A binder for this site on Peptidase M20 from Flavobacteriales faces a mixed chemical problem. The site's helices present leucine, isoleucine, methionine and phenylalanine among acidic and basic side chains, so a partner has to cover nonpolar surface without burying charges unpaired.

Target sequence: MEIPDKLKFEYLLSLDNHIETKGIDNRKETMKKIFEITKKIADLGFGEKDIHGITTDEEVYIKYEKWRKANNV

Starting nanobody (VHH): QVQLVESGGGLVQAGGSLRLSCTASGRISSNASMAWFRQAPGKEREFLATVYLSDGSTYYMDSVKGRFTISRDKGKNTVYLQMDSLKPEDTAVYYCTAITVYRRPTQYWGQGTQVTVSS

In silico complex, binder last:
């Protein structure tokens, strides 16, 4: 059992969006988005090691960058 | 690269209060955020509250709004969770997390601290 790729990509995107949103009044919304996605992953029964592993997995990052470009996000 | 250490957990009577602390060591970017989660036995991990370290802005989930307060120690990478009007339902392991950037955005977790609220 593993986290669906779409959730992994949405999680990485939520982190990128939060960091890239500098000096914007919407930083609260990007923080909220991160935690909503984290909750979705936790609701599927995954833990902190699984979530952290998304950010340290180079193959996931390669797929994520491809997915991001394909989805214009 | 970043280590988070929680403290302040323990046993408390219903209606009581407890303050948790979390200190981040290592490199923390200026746009980092820190947050609290909890996980009760047999339940899913639940997000509680977050604070953005650069300006101190906060966000709370409805389940704890008005009872829990997240705050930070200005100039340090330490955050607190003040928990008031505690209920047996608040019994859980409380986890600190941080979102920061070194090479790419990364989320880090502490080991957790146990909070037990007796009736």
């Amino acid at each position: 059992m593993e986290i669906p790729d779409k959730l992994k990509f949405e999680y990485l995107l939520s982190l990128d969006n939060h960091i890239e949103t500098k000096g914007i009044d919407n930083r609260k919304e990007t923080m909220k988005k991160i935690f909503e996605i984290t909750k979705k992953i936790a609701d599927l029964g995954f833990g902190e090691k699984d979530i952290h592993g998304i950010t340290t997995d180079e193959e996931v990052y390669i797929k994520y960058e491809k997915w991001r470009k394909a989805n214009n996000v | 690269q970043v280590q988070l250490v929680e403290s302040g957990g323990g046993l408390v009577q219903a209606g009581g209060s407890l303050r948790l602390s979390c200190t981040a060591s290592g490199r923390i970017s200026s746009n980092a955020s820190m947050a609290w989660f909890r996980q009760a036995p047999g339940k899913e991990r639940e997000f509680l509250a977050t604070v953005y370290l650069s300006d101190g802005s906060t966000y709370y989930m409805d389940s704890v709004k008005g009872r829990f307060t997240i705050s930070r120690d200005k100039g340090k990478n330490t955050v607190y969770l003040q928990m008031d009007s505690l209920k047996p339902e608040d019994t859980a392991v409380y986890y600190c997390t941080a979102i920061t950037v070194y090479r790419r955005p990364t989320q880090y977790w502490g080991q957790g601290t146990q909070v037990t609220v007796s009736s």

Numbering runs sequentially along each chain, not by an antibody scheme. Every structure and effect on binding here is computed from a model's assessment of the interface, not measured. Each step mutates the baseline, the best design so far.

## Step 1: S33I/I99F

S33 in CDR1 grazes target H18 and M31, while I99 in CDR3 rests against target L15 and I34. The predicted verdict is a loss, and the baseline stands. The variant cannot be placed reliably; crowding by either larger side chain is one possible cause.

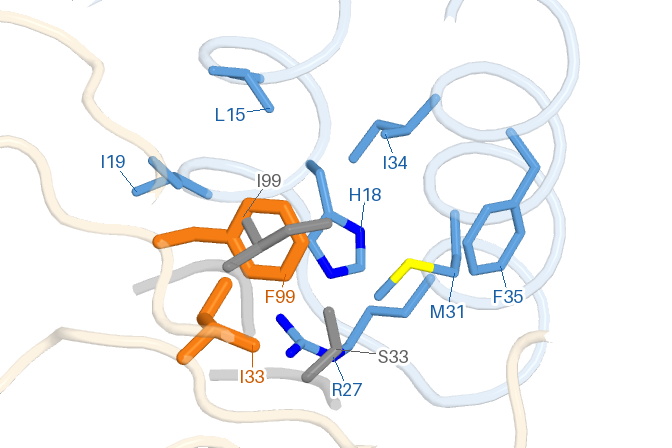
S33I/I99F near target L15, H18, M31 and I34, with old side chains gray, new ones orange and target residues blue. In every panel, a dashed line is a polar contact in that particular model; the text follows the consensus of the predictions, so the two can differ.

## Step 2: I28T/Q107W

I28 in CDR1 has no consistent target contact. Q107 in CDR3 hydrogen-bonds to target Y11 and, through its backbone, to target H52. With both mutations in place, predicted binding is stronger, and they enter the baseline.

T28 also lacks a steady partner, while W107 lies against target L15 and I34. The pose shifts, adding hydrogen bonds from binder Y52 and S57 to the target H18 backbone and R27, respectively. Nonpolar burial by W107 plausibly helps, though neither mutation is tested alone.

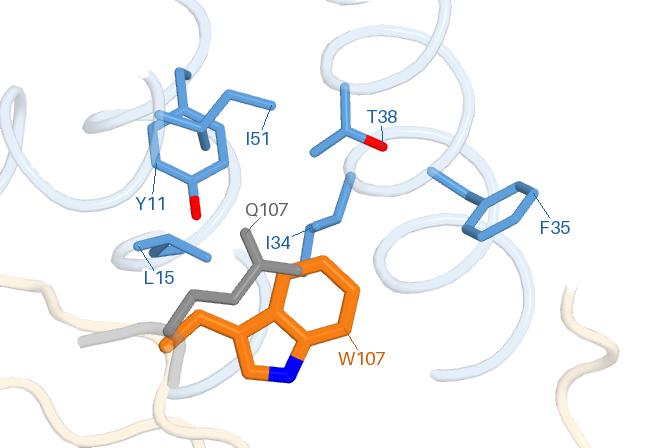
Q107W near target Y11, L15 and I34.

## Step 3: Y52Q/R104T

Y52 in CDR2 contacts target H18, I19 and R27 and bonds to the H18 backbone. R104 in CDR3 forms a salt bridge with target E58 and leans on target Y61. By the model's reckoning, the variant is a weaker binder, so it is dropped.

Q52 and T104 bond to the backbones of target I19 and T55, and binder R103 takes over the salt bridge. These replacements apparently fall short of the original contacts.

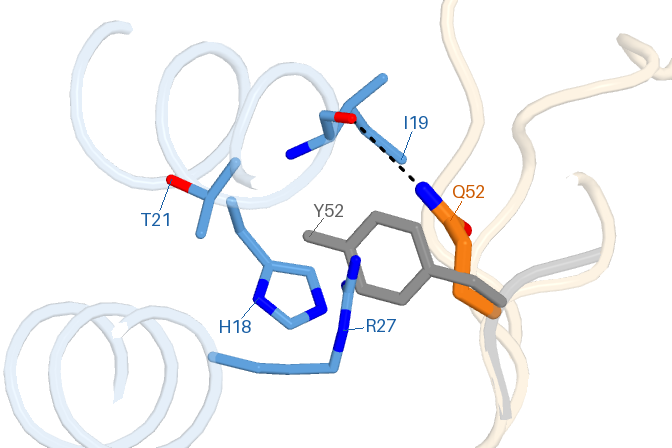
Y52Q near target H18, I19 and R27.

## Step 4: S33F/T50L/V101I

S33 hydrogen-bonds to target H18, T50 in CDR2 has no steady partner, and V101 in CDR3 touches target D16 and I19. The computed verdict is a large loss, leaving the baseline unchanged. No reliable pose emerges. All three mutations add bulk, which may not fit.

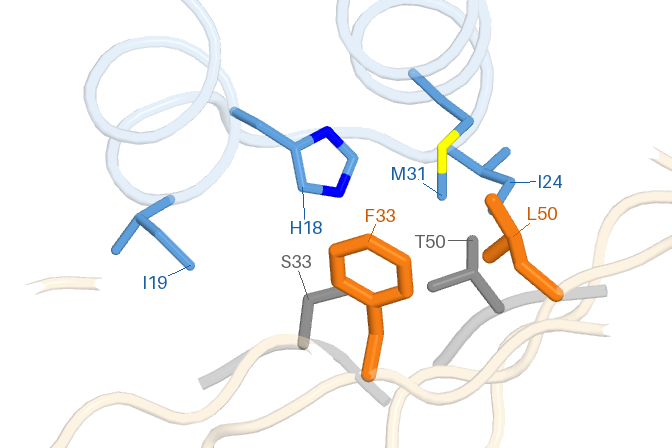
S33F/T50L near target H18, I19, I24 and M31.

## Step 5: P105R/T106N

In CDR3, P105 nestles among target L12, L15, D16 and Y61, and T106 touches target T55. With this pair in place, modelled binding is weaker, and neither is kept.

R105 gains salt bridges to target D16 and E65 but approaches the like charge of target R68. N106 bonds to target H52 and T55. Repulsion or the loss of proline's rigidity may outweigh the new polar contacts.

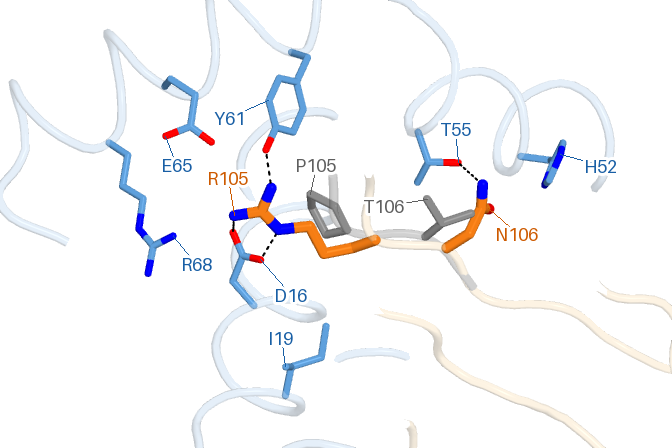
P105R/T106N near target D16, H52, T55, E65 and R68.

## Step 6: Y52D/P105H

Y52 lies against target H18, I19 and R27, and P105 against target L12, L15, D16 and Y61. The model rates this variant a far weaker binder, and it is set aside. Without a dependable pose, contacts cannot explain the result.

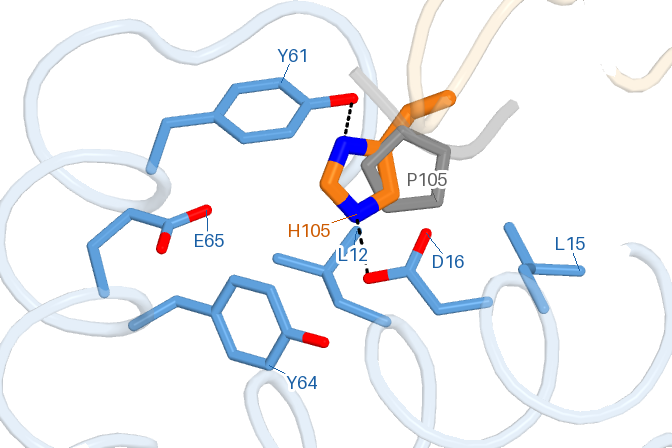
P105H near target L12, L15, D16 and Y61.

## Step 7: R104F

R104 pairs with target E58 and rests on target Y61. The predicted verdict is a large loss, so arginine stays. The variant has no trustworthy pose, but phenylalanine cannot form a salt bridge, a likely part of the cost.

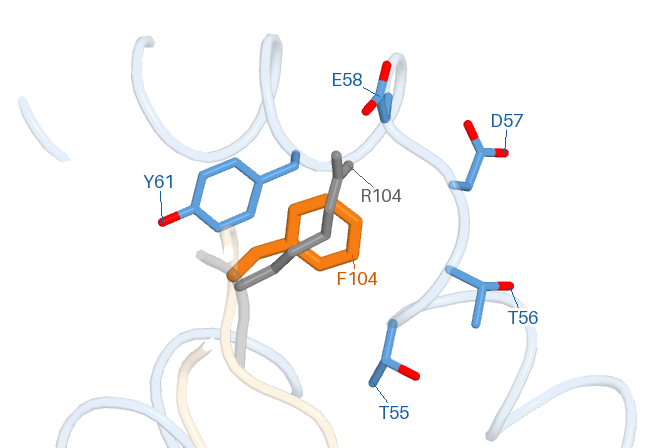
R104F near target E58 and Y61.

## Step 8: R104I

The same arginine, partner to target E58 and Y61, becomes isoleucine. With R104I in place, predicted binding is weaker, and the baseline holds. I104 touches target T55 and Y61 but offers no charge, suggesting that nonpolar contact alone does not replace arginine.

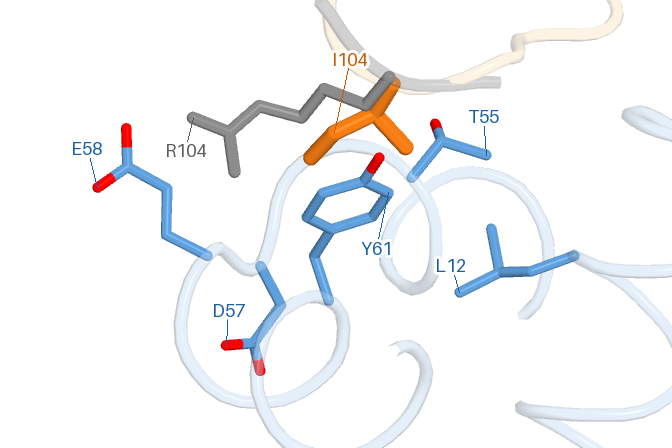
R104I near target T55, E58 and Y61.

## Step 9: Y59W

Y59 in CDR2 sits against target I24 and K28. By the model's reckoning, Y59W is a stronger binder, and it becomes the baseline.

W59 keeps both contacts and reaches target M31, so the larger ring probably covers more nonpolar surface. Other contacts rearrange: binder N31 gains a hydrogen bond to the target backbone, while binder Y52 loses one.

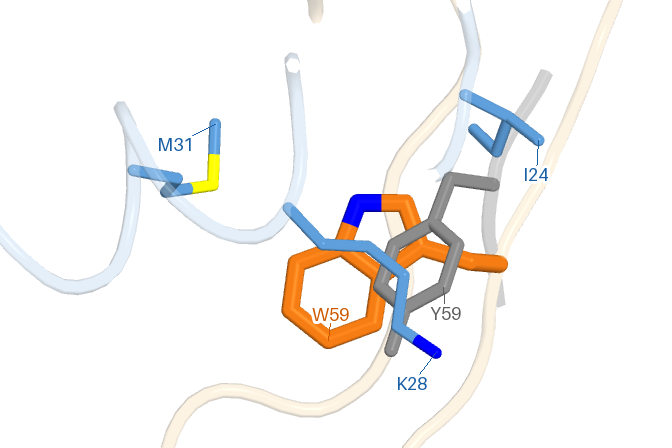
Y59W near target I24, K28 and M31.

## Step 10: N31D

N31 in CDR1 hydrogen-bonds to the backbone of target I19. The computed verdict is a large loss, and asparagine stays. D31 only brushes target I19, and binder W59 loses target M31. The likely cause is that aspartate, unlike asparagine, cannot donate a hydrogen bond to a backbone carbonyl.

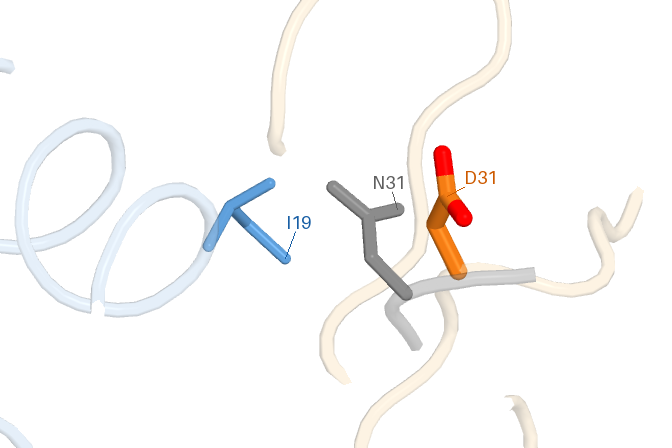
N31D near target I19.

## Step 11: S33Y/T58I/W107S

S33 bonds to target H18, T58 in CDR2 skims target I24, and W107 now covers target I34, F35 and T38. With all three mutations in place, expected binding is far weaker, and none is kept. The pose is uncertain; crowding at binder position 33 and lost burial at 107 are both plausible.

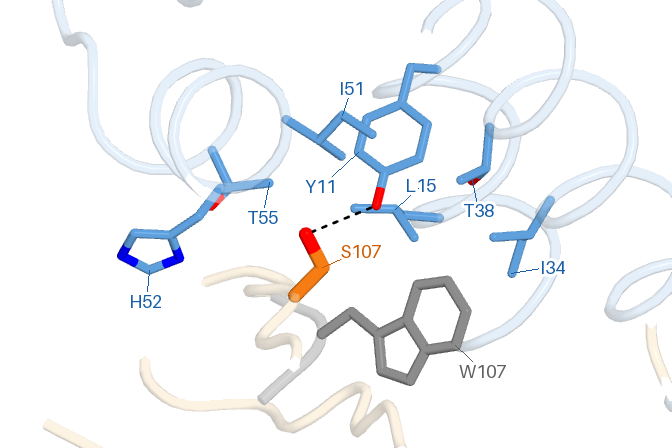
W107S near target L15, I34 and T38.

## Step 12: Y52E/T106R/W107L

Y52 touches target H18 and R27, T106 touches target T55, and W107 covers target I34, F35 and T38. The model judges this variant a far stronger binder, and all three mutations join the baseline.

E52 forms a salt bridge with target R27 and contacts target I24. R106 bonds to the backbone of target T55, while L107 rests on target F35. Binder S33 and the N31 backbone also gain hydrogen bonds to target R27. This network may drive the gain, but no mutation is isolated.

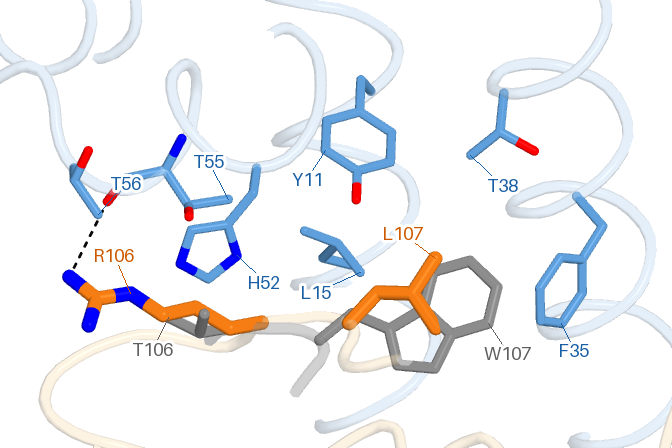
T106R/W107L near target F35, H52 and T55.

## Step 13: S57I/L107F/Y108F

S57 in CDR2 touches target I24, while L107 and Y108 in CDR3 meet target F35 and H52, respectively. The predicted verdict is a large loss, and the baseline stands.

F107 adds contacts, but I57 leaves target I24 and F108 scarcely reaches target H52. Hydrogen bonds from binder N31 and S33 also vanish, suggesting that local packing comes at the expense of the polar network.

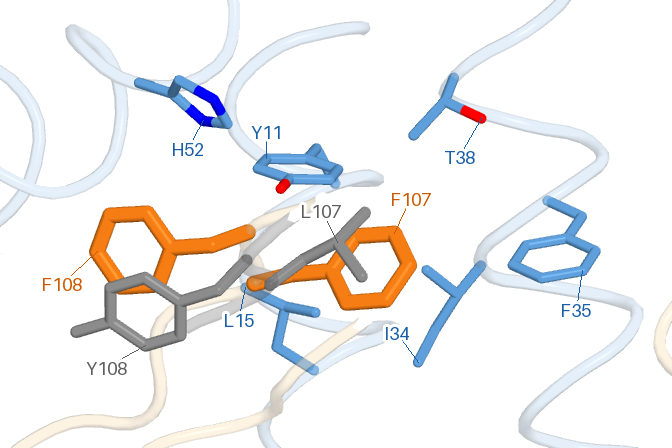
L107F/Y108F near target L15, I34, F35 and H52.

## Step 14: S57F/R106L

S57 contacts target I24, and R106 bonds to the backbone of target T55. With these mutations in place, modelled binding is far weaker, so both are dropped. No pose is dependable; bulk at binder position 57 or the loss of a hydrogen-bond donor at 106 could be responsible.

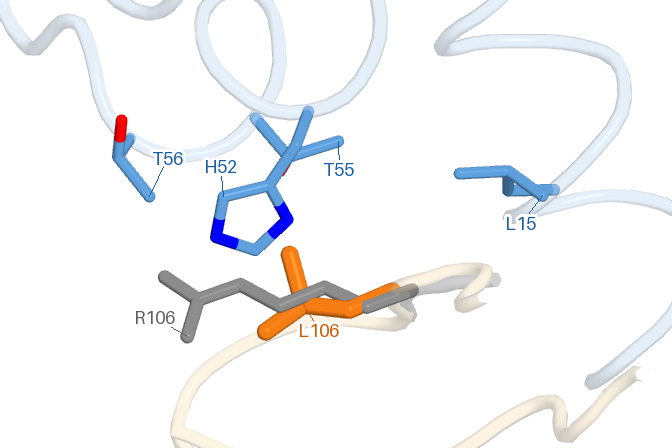
R106L near target H52, T55 and T56.

## Step 15: S57G/R104F

S57 touches target I24, and R104 engages target E58 and Y61. By the model's reckoning, this variant binds far more weakly, and it is discarded. G57 hardly meets target I24, while F104 keeps target Y61 without the salt bridge. Step 7 suggests R104F alone could account for this.

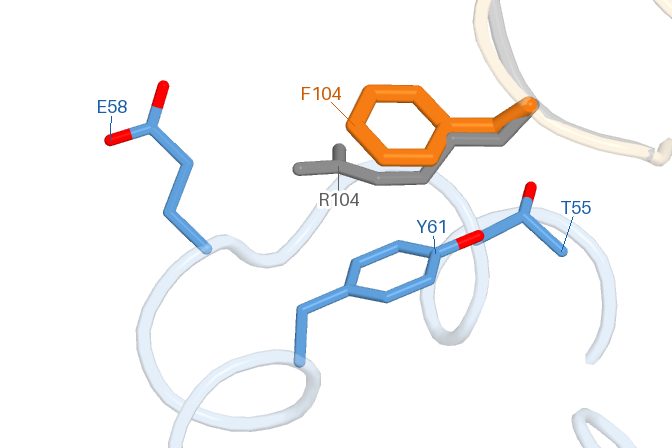
R104F near target T55, E58 and Y61.

## Step 16: S33G/R104K

S33 bonds to target H18 and R27, and R104 pairs with target E58. The computed verdict is a large loss, so neither mutation is kept. The variant cannot be placed confidently. Glycine removes a hydroxyl and lysine keeps the charge in a different shape; either could matter.

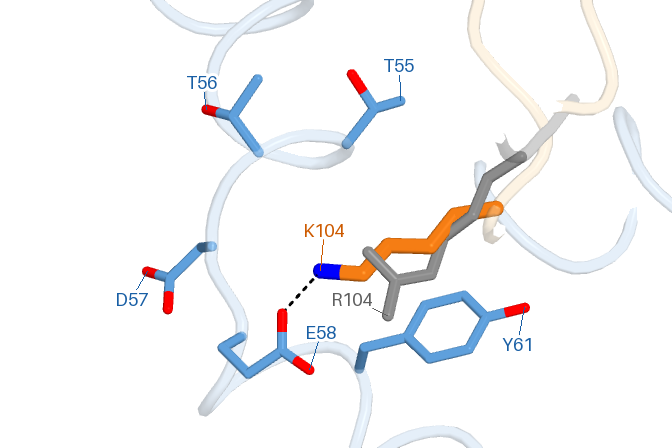
R104K near target E58 and Y61.

## Step 17: S57W

S57 sits against target I24. With S57W in place, predicted binding is far weaker, and serine stays. W57 reaches target I24 and K28, but binder N31, T50 and E52 lose contacts with target R27, M31 and I24, respectively. The large ring probably displaces the surrounding interface.

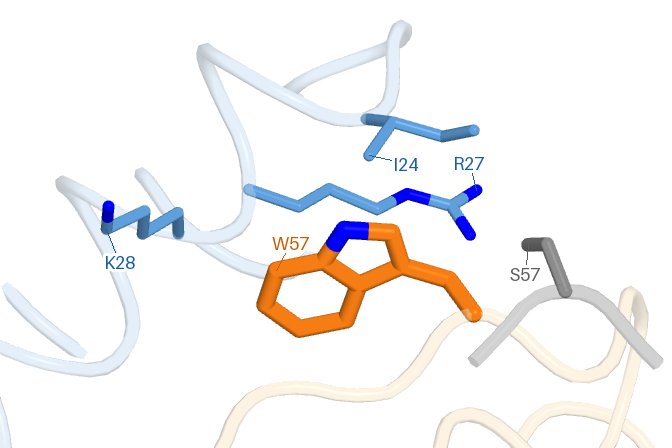
S57W near target I24, R27 and K28.

## What the predictions favor

The best design comes from step 12 and carries I28T/Y52E/Y59W/T106R/Q107L relative to the start. Its interface is confidently modelled, and its predicted binding is far stronger.

Final sequence: QVQLVESGGGLVQAGGSLRLSCTASGRTSSNASMAWFRQAPGKEREFLATVELSDGSTWYMDSVKGRFTISRDKGKNTVYLQMDSLKPEDTAVYYCTAITVYRRPRLYWGQGTQVTVSS

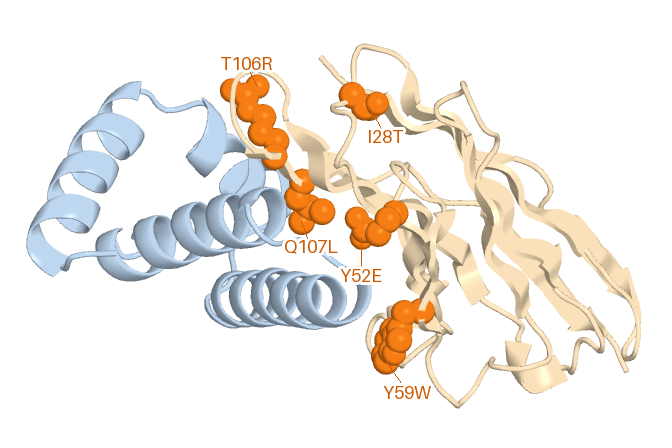
The final complex, with the target pale blue, the binder pale orange and side chains that differ from the start as orange spheres.

The predictions favor matched charges around a nonpolar patch. Target R27 is met by binder E52, supported by S33 and the N31 backbone. Target E58 is met by binder R104, and every variant replacing that arginine fares worse. Binder I99, P105 and L107, with framework aromatics, cover target L15, I19, M31, I34 and F35.

Single mutations support tryptophan over tyrosine at binder position 59, asparagine over aspartate at 31, serine over tryptophan at 57, and arginine over nonpolar residues at 104. Support for binder S33, E52, P105, R106 and L107 comes only from combined mutations.

The predictions argue against bulk at binder positions 33 and 57, an acid at 31, and replacing R104 or P105. They favor added contact when the polar pairings around target R27 and E58 survive it.